Designing a nanobody against YcgF

A lysine projects from a helix of the target, the blue light- and temperature-regulated antirepressor YcgF from Vibrio, offering a binder both a greasy stem and a charged tip. Methionines, leucines, an aspartate and an arginine share its helix, and a short strand and the chain's tail lie nearby.

Target sequence: MIRLLYYSKVSREMTMMDLKGILDVARKNNHQRGITGMLCFDNEYFLQILEGEPTTVSELFLIIGNDERHHDVTIMSVQSVEKRAFGEWNIGYAGSSEALQTQLAALMIDTFDPTVLNNKQAAALLYELSKTQTSL

Starting nanobody: QVQLVESGGGLVQAGGSLRLSCAASGSISSNVLYGWYRQAPGKQRELVAAIDFDGRPDYADSVKGRFTLSRDNAKNTVYLQMNSLKPEDTAVYYCNVDANDQYWGQGTQVTVSS

Structure prediction before any mutation:
Amino acid sequence: MIRLLYYSKVSREMTMMDLKGILDVARKNNHQRGITGMLCFDNEYFLQILEGEPTTVSELFLIIGNDERHHDVTIMSVQSVEKRAFGEWNIGYAGSSEALQTQLAALMIDTFDPTVLNNKQAAALLYELSKTQTSL
Amino acid sequence: QVQLVESGGGLVQAGGSLRLSCAASGSISSNVLYGWYRQAPGKQRELVAAIDFDGRPDYADSVKGRFTLSRDNAKNTVYLQMNSLKPEDTAVYYCNVDANDQYWGQGTQVTVSS
């Protein structure tokens, strides 16, 4: 299976109802298709990892790329992987928060700006955020 | 593993108030997105309120001004204060959280009599 990392810029202010609706549709479709991942949103940028079968991830990414609620959709990396790193059947979510700032500091990243992060920094950020949401 | 426990449902007269609670058990960070959904008999489940990590709530138009959603990150609990209840608010109310995975409560019944 593949792991695809991308970022995008929000085209307009995203309400929490909008974001919840996006997650609901994505999770319903991704569960049926065996896609997992992690989404981070900071009111300006989306940063996301998608994991699954190559054709399925590619089809979802095209749908994401055609969504008018964001633009400048940019692939940062695509990797062949043997094991999932994120959930079994759902996409995780992390919003802009003190937890995000804590992980940025721990990774020695000054600011959340996917346009200047390298793929290792962005992937490490999403992995650490996914671990901190359900563990202690 | 996260479990959501809802409480506060019941029977109330029109114009009355109820306060729903949703407590998340297990370790869950503050950077998650909570939502309250409802499903009336024969209807599709609908999102009525959502609140982010900063405590910024948003509401469906049908409940705006009557419902207030808040969260207590120290207790991993969200509260839905429902005022000026109407018979059309009768439904099973479900708590939901988006974290590293999606988690749902079992639901709590709210019945508003005329």

All structures and effects on binding described here came from computational prediction, not from experiments. Residues are numbered sequentially along each chain, without an antibody scheme.

At the start, that lysine, target Lys20, met binder Leu33, Leu47, Asn96 and Asp98. The binder's CDR2 loop covered target Met16, CDR1 followed the tail, and Ala99 in CDR3 paired its backbone with target Tyr93. Each candidate was made from the best design so far, called the parent sequence.

Introducing Y34W+D54N+Q102D into the binder increased its predicted affinity. In CDR3, Gln102 had hydrogen-bonded to target Asp24. Asp102 bonded to target Asn90 instead and stayed against target Arg27, whose positive charge plausibly suited an acid. Binder positions 34 and 54 made little contact before or after, but no mutation could be credited alone. All three entered the parent sequence.

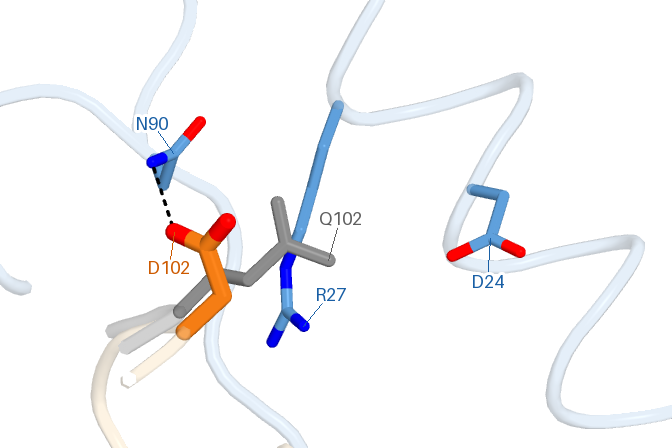
Q102D, with the old side chain in gray, the new one in orange, and target Asp24, Arg27 and Asn90 in blue. Only one of the repeated predictions is pictured each time, with dashes for its possible hydrogen bonds; the text follows the consensus of the predictions, so the two can differ.

Were the binder to take on D52N+F53G+A99D, the predicted result would be a large loss of binding. In the parent sequence, Asp52 lay against target Met16, Phe53 against target Gly95 to Ser97, and Ala99 beside target Tyr93. The candidate could not be placed reliably, which left the cause open, and it was dropped.

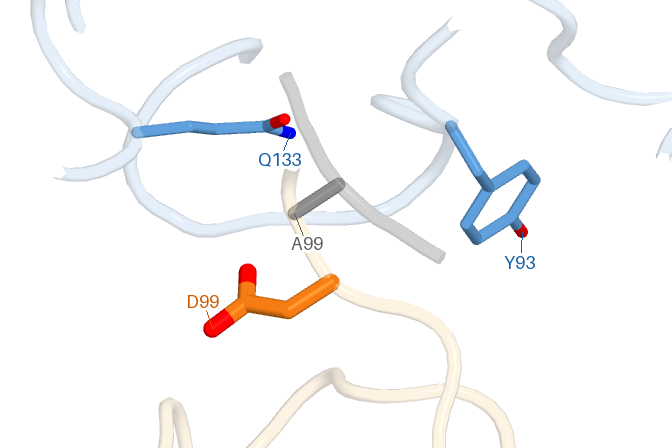
A99D beside target Tyr93 and Gln133.

The F53Y+P57A+D101N variant was predicted to leave the binder better able to bind. Tyr53 only grazed target Ser96, where Phe53 had packed, Asn101 lacked the bond Asp101 had made to target Asn90, and position 57 had no lasting contact. These local changes did not explain the gain, although binder Asn31 now bonded to target Thr132 and binder Arg56 reached target Met16. This became the parent sequence.

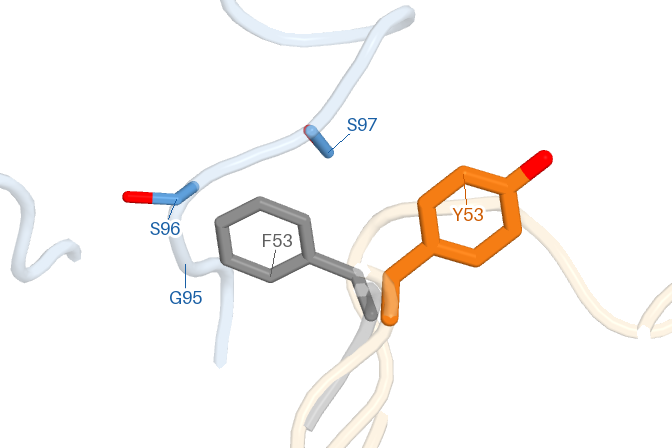
F53Y near target Gly95, Ser96 and Ser97.

In the prediction, L33F+D52N+N100I seemed to hurt binding badly. Binder Leu33 had nestled among target Met16, Leu19, Lys20 and Tyr93, and binder Asn100 had bonded to the backbone of target Ser130, which an isoleucine side chain cannot do. No dependable complex emerged to apportion the blame, and the parent sequence stood.

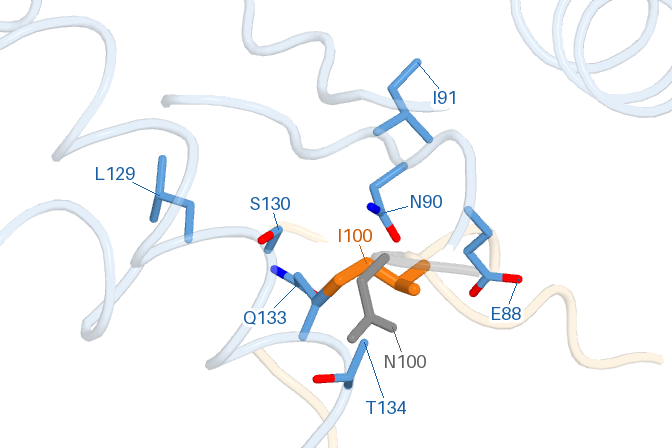
N100I among target Asn90, Ser130 and Gln133.

Introducing S27A left the computed affinity about unchanged. Serine and alanine alike only brushed the target's tail, suggesting that this CDR1 hydroxyl contributed little. The mutation was not kept.

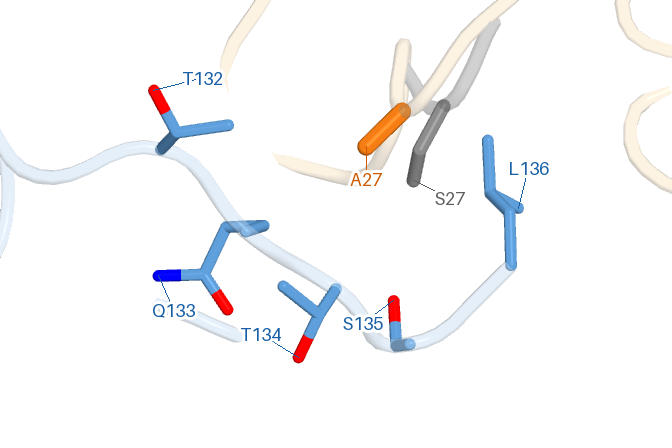
S27A alongside target Thr132 to Leu136.

Had the binder taken on D52T+A99D+N100V, the expected result would have been a severe loss of binding. Thr52 still touched target Met16, but Asp99 lost the backbone pairing with target Tyr93, and Val100 lost the bond to target Ser130. A disturbed CDR3 was a likely cause, and the candidate was set aside.

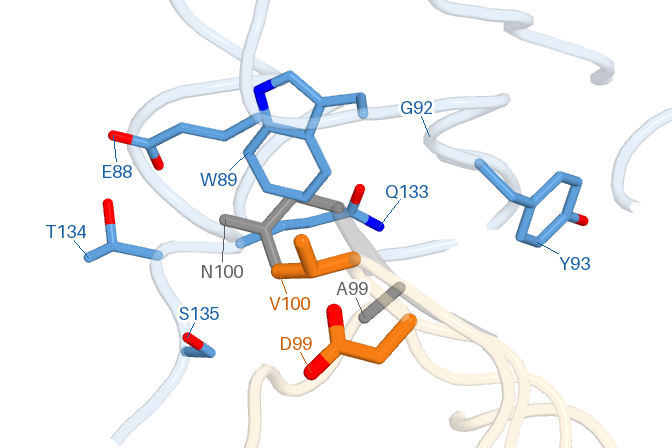
N100V and A99D with target Trp89, Tyr93 and Gln133.

The S27R+N31T+N101P variant was modelled as less able to bind. Thr31 exchanged a bond to target Thr132 for bonds to target Tyr93 and Gln133, while positions 27 and 101 stayed peripheral. Elsewhere, binder Leu33 lost its backbone bond to target Lys20. New hydrogen bonds evidently did not guarantee a better design, and nothing was carried forward.

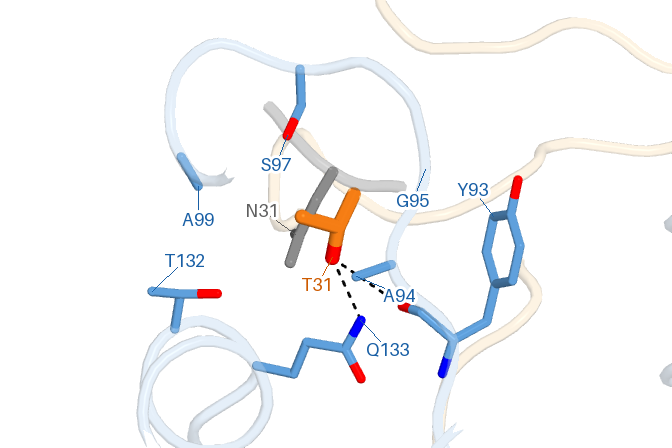
N31T near target Tyr93, Ala94, Thr132 and Gln133.

As computed, N31L+A99W+N101W appeared to hurt binding. Leu31 gave up the bond to target Thr132, and Trp99 lay against target Trp89 and Leu136 without pairing with the strand. Trp101 found new packing on target Arg27, Lys28 and His31, apparently too little to compensate. The parent sequence remained.

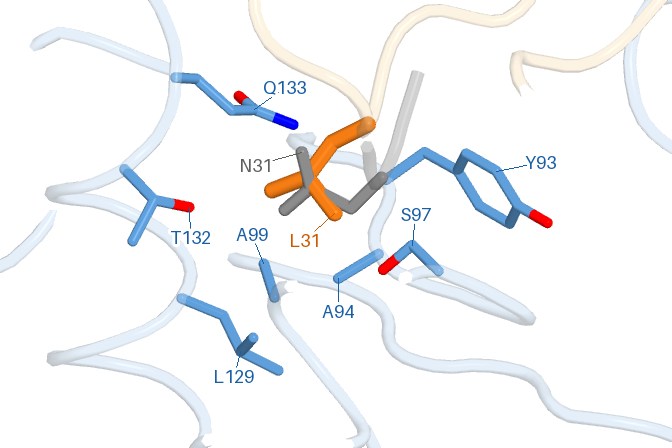
N31L near target Ala94, Ala99, Thr132 and Gln133.

Introducing S27T+Y53F+D102R decreased the predicted affinity. Positions 27 and 53 touched the target only lightly either way. Binder Asp102, however, had formed a salt bridge with target Arg27, and Arg102 merely skimmed target Lys28. The charge reversal was a reasonable suspect, though it was never tested alone, and the candidate was discarded.

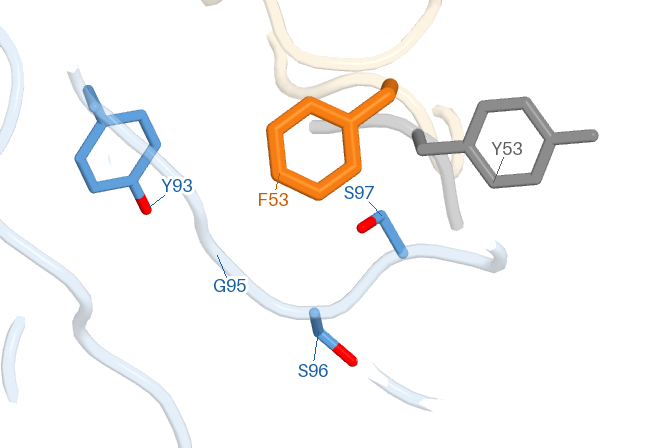
Y53F beside target Ser96 and Ser97.

Were the binder to take on L33F alone, the modelled result would be a large loss of binding. Phe33 still met target Met16, Lys20 and Tyr93, but lost leucine's contact with target Leu19 and the backbone bond to Lys20. Both side chains are hydrophobic, so the pocket probably selected for shape, fitting leucine better than a broad, rigid ring. Leu33 stayed.

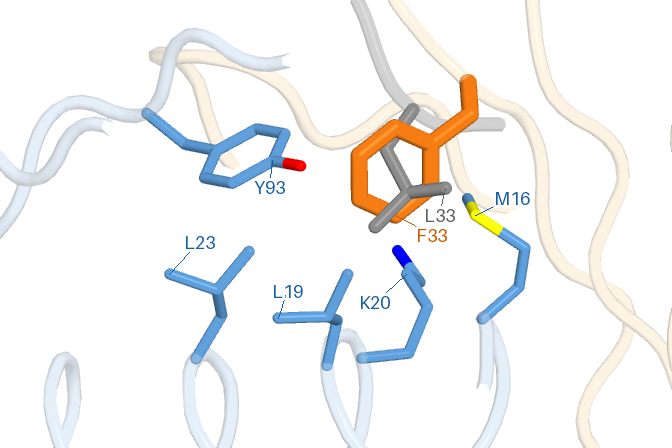
L33F among target Met16, Leu19, Lys20, Leu23 and Tyr93.

The A99L variant was expected to leave the binder less able to bind. Binder Ala99 had paired with target Tyr93 and rested on target Gln133, whereas Leu99 did neither and lay against target Thr134. Backbone pairing requires two chains to approach closely, which a larger side chain may have prevented. Alanine was retained.

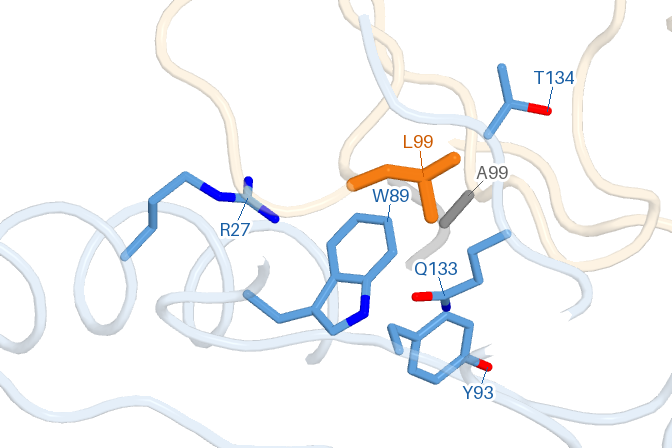
A99L with target Tyr93, Gln133 and Thr134.

On modelling, L33I+R56H+A99L seemed to hurt binding greatly, and the binder shifted on the target. Ile33 lost target Leu19 and Lys20, His56 lacked arginine's salt bridge to target Glu13, and Leu99 again failed to pair with target Tyr93. The loss exceeded that of A99L alone, implicating one or both of its companions. None was kept.

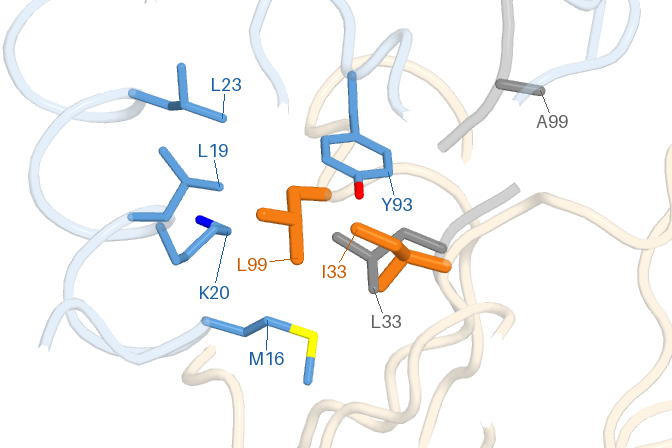
L33I and A99L near target Met16, Leu19, Lys20 and Tyr93, with the old binder laid onto the new pose.

Introducing D102E left the predicted affinity essentially unchanged. Glu102 preserved the salt bridge with target Arg27, although the longer side chain also came near the like charge of target Asp24. Either acid seemed to serve, and the parent sequence kept aspartate.

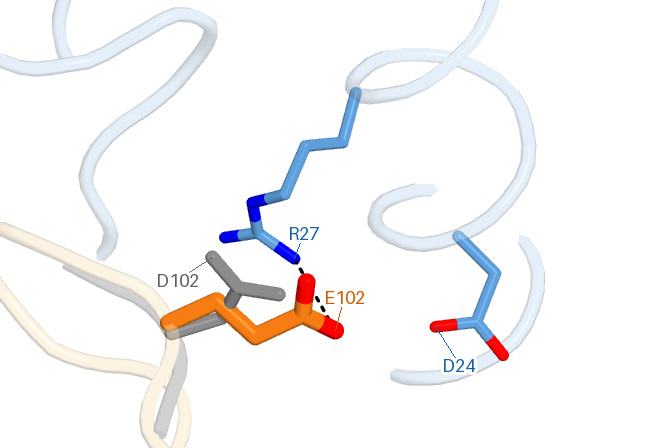
D102E beside target Asp24 and Arg27.

Had the binder taken on A50V, the computed result would have been a loss of binding. Ala50 in CDR2 touched target Met16, and valine reached target Met17 and Lys20 as well. Binder Leu33, though, lost its hold on Met16, so the added bulk may have crowded a more useful neighbour. The mutation was dropped.

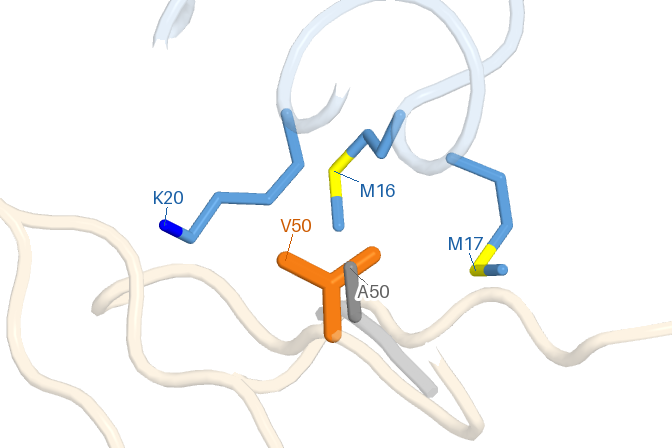
A50V against target Met16, Met17 and Lys20.

The L33F+A99D+N100F variant was predicted to be far less able to bind. It replaced the leucine in the pocket and the CDR3 residues bonded to target Tyr93 and Ser130. No trustworthy arrangement was found, and since L33F had been costly alone, little could be learned about the other two. The parent sequence stood.

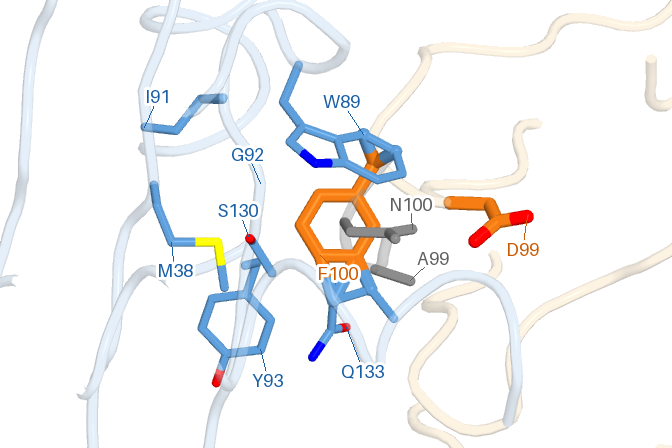
N100F and A99D with target Trp89, Tyr93, Ser130 and Gln133.

In the prediction, Y53G seemed to help binding greatly. Tyr53 had scarcely reached target Ser96, whereas Gly53 formed a backbone-to-backbone hydrogen bond with it. Glycine has no side chain and allows unusual backbone angles, which probably let CDR2 settle closer. Binder Ser27 and Ser29 also regained backbone bonds to target Ser135 and Gln133, though these had appeared with the neutral D102E too. This became the parent sequence, a reminder that the same glycine's earlier failure alongside D52N+A99D had been no verdict on it alone.

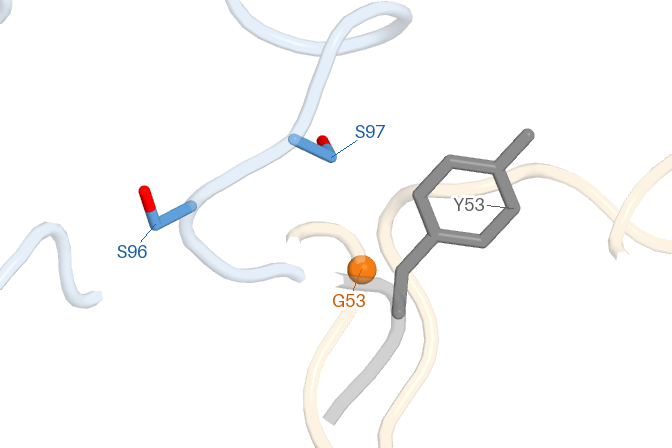
Y53G beside target Ser96 and Ser97.

Introducing G53Y+D58R+Y59F sharply decreased the computed affinity. It removed that glycine and replaced binder Asp58, which had bonded to the backbone of target Met16 at the start of the helix, where negative charge is generally favorable. Binder Tyr59 had hardly touched target Met17. Without a credible complex the new contacts were unknown, and the candidate was rejected.

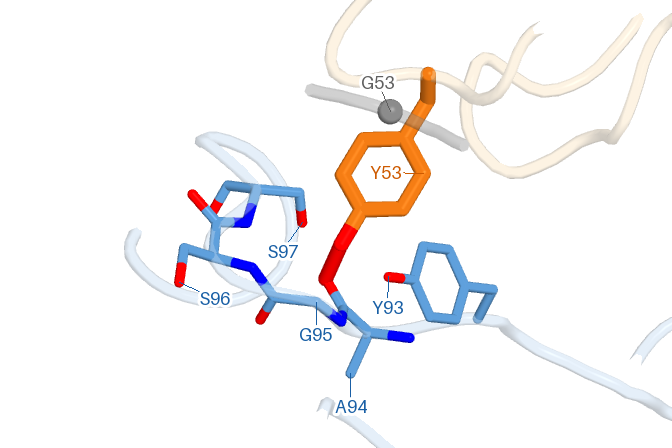
G53Y alongside target Tyr93 to Ser97.

Were the binder to take on S29Y+R56A+D58W, the expected result would be a large loss of binding. Binder Ser29 had paired with target Gln133, binder Arg56 had bridged to target Glu13, and binder Asp58 had rested on target Thr15 and Met16. Placement was again too uncertain to separate the effects, and the parent sequence was retained.

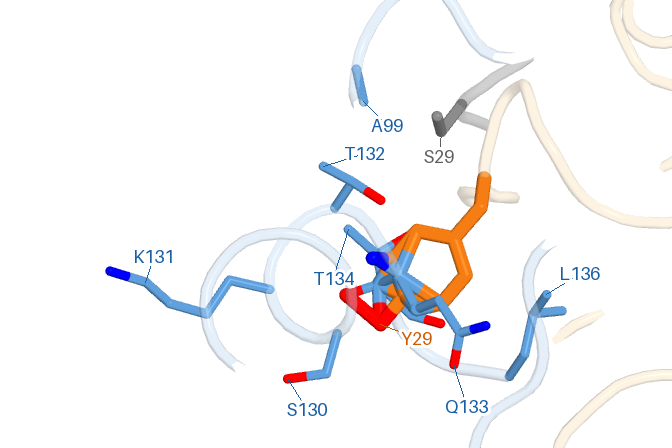
S29Y near target Thr132, Gln133 and Thr134.

The best design overall was the Y53G candidate. Relative to the start it carried Y34W+F53G+D54N+P57A+D101N+Q102D, and it was predicted to bind far better, with a confidently modelled interface.

Final nanobody: QVQLVESGGGLVQAGGSLRLSCAASGSISSNVLWGWYRQAPGKQRELVAAIDGNGRADYADSVKGRFTLSRDNAKNTVYLQMNSLKPEDTAVYYCNVDANNDYWGQGTQVTVSS

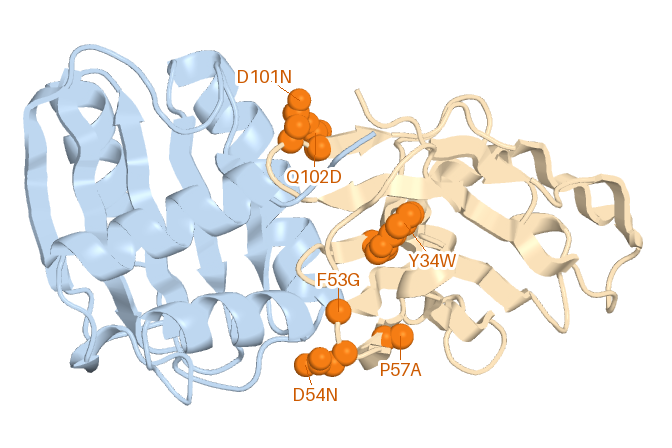
The final complex, with the target in pale blue, the binder in pale orange, and side chains that differ from the start as orange spheres.

The predictions favored a binder that fitted the target's helix closely and brought its own backbone up to the strand and adjoining loop. Single mutations gave the clearest evidence: leucine at binder position 33 for the pocket by target Lys20, alanine at 50 beside target Met16, alanine at 99 for pairing with target Tyr93, and glycine at 53 for pairing with target Ser96.

Around that core, the predictions favored an acid at binder position 102, facing target Arg27. Binder Asp52, Arg56, Asp58 and Asn100 looked worth keeping, although they were changed only in combination, and binder Asp98 bridged target Lys20 and Arg27 but was never varied. Binder position 27 tolerated alanine. The changes to avoid were a phenylalanine at 33, extra bulk at 50, 53 or 99, and probably a positive charge at 102.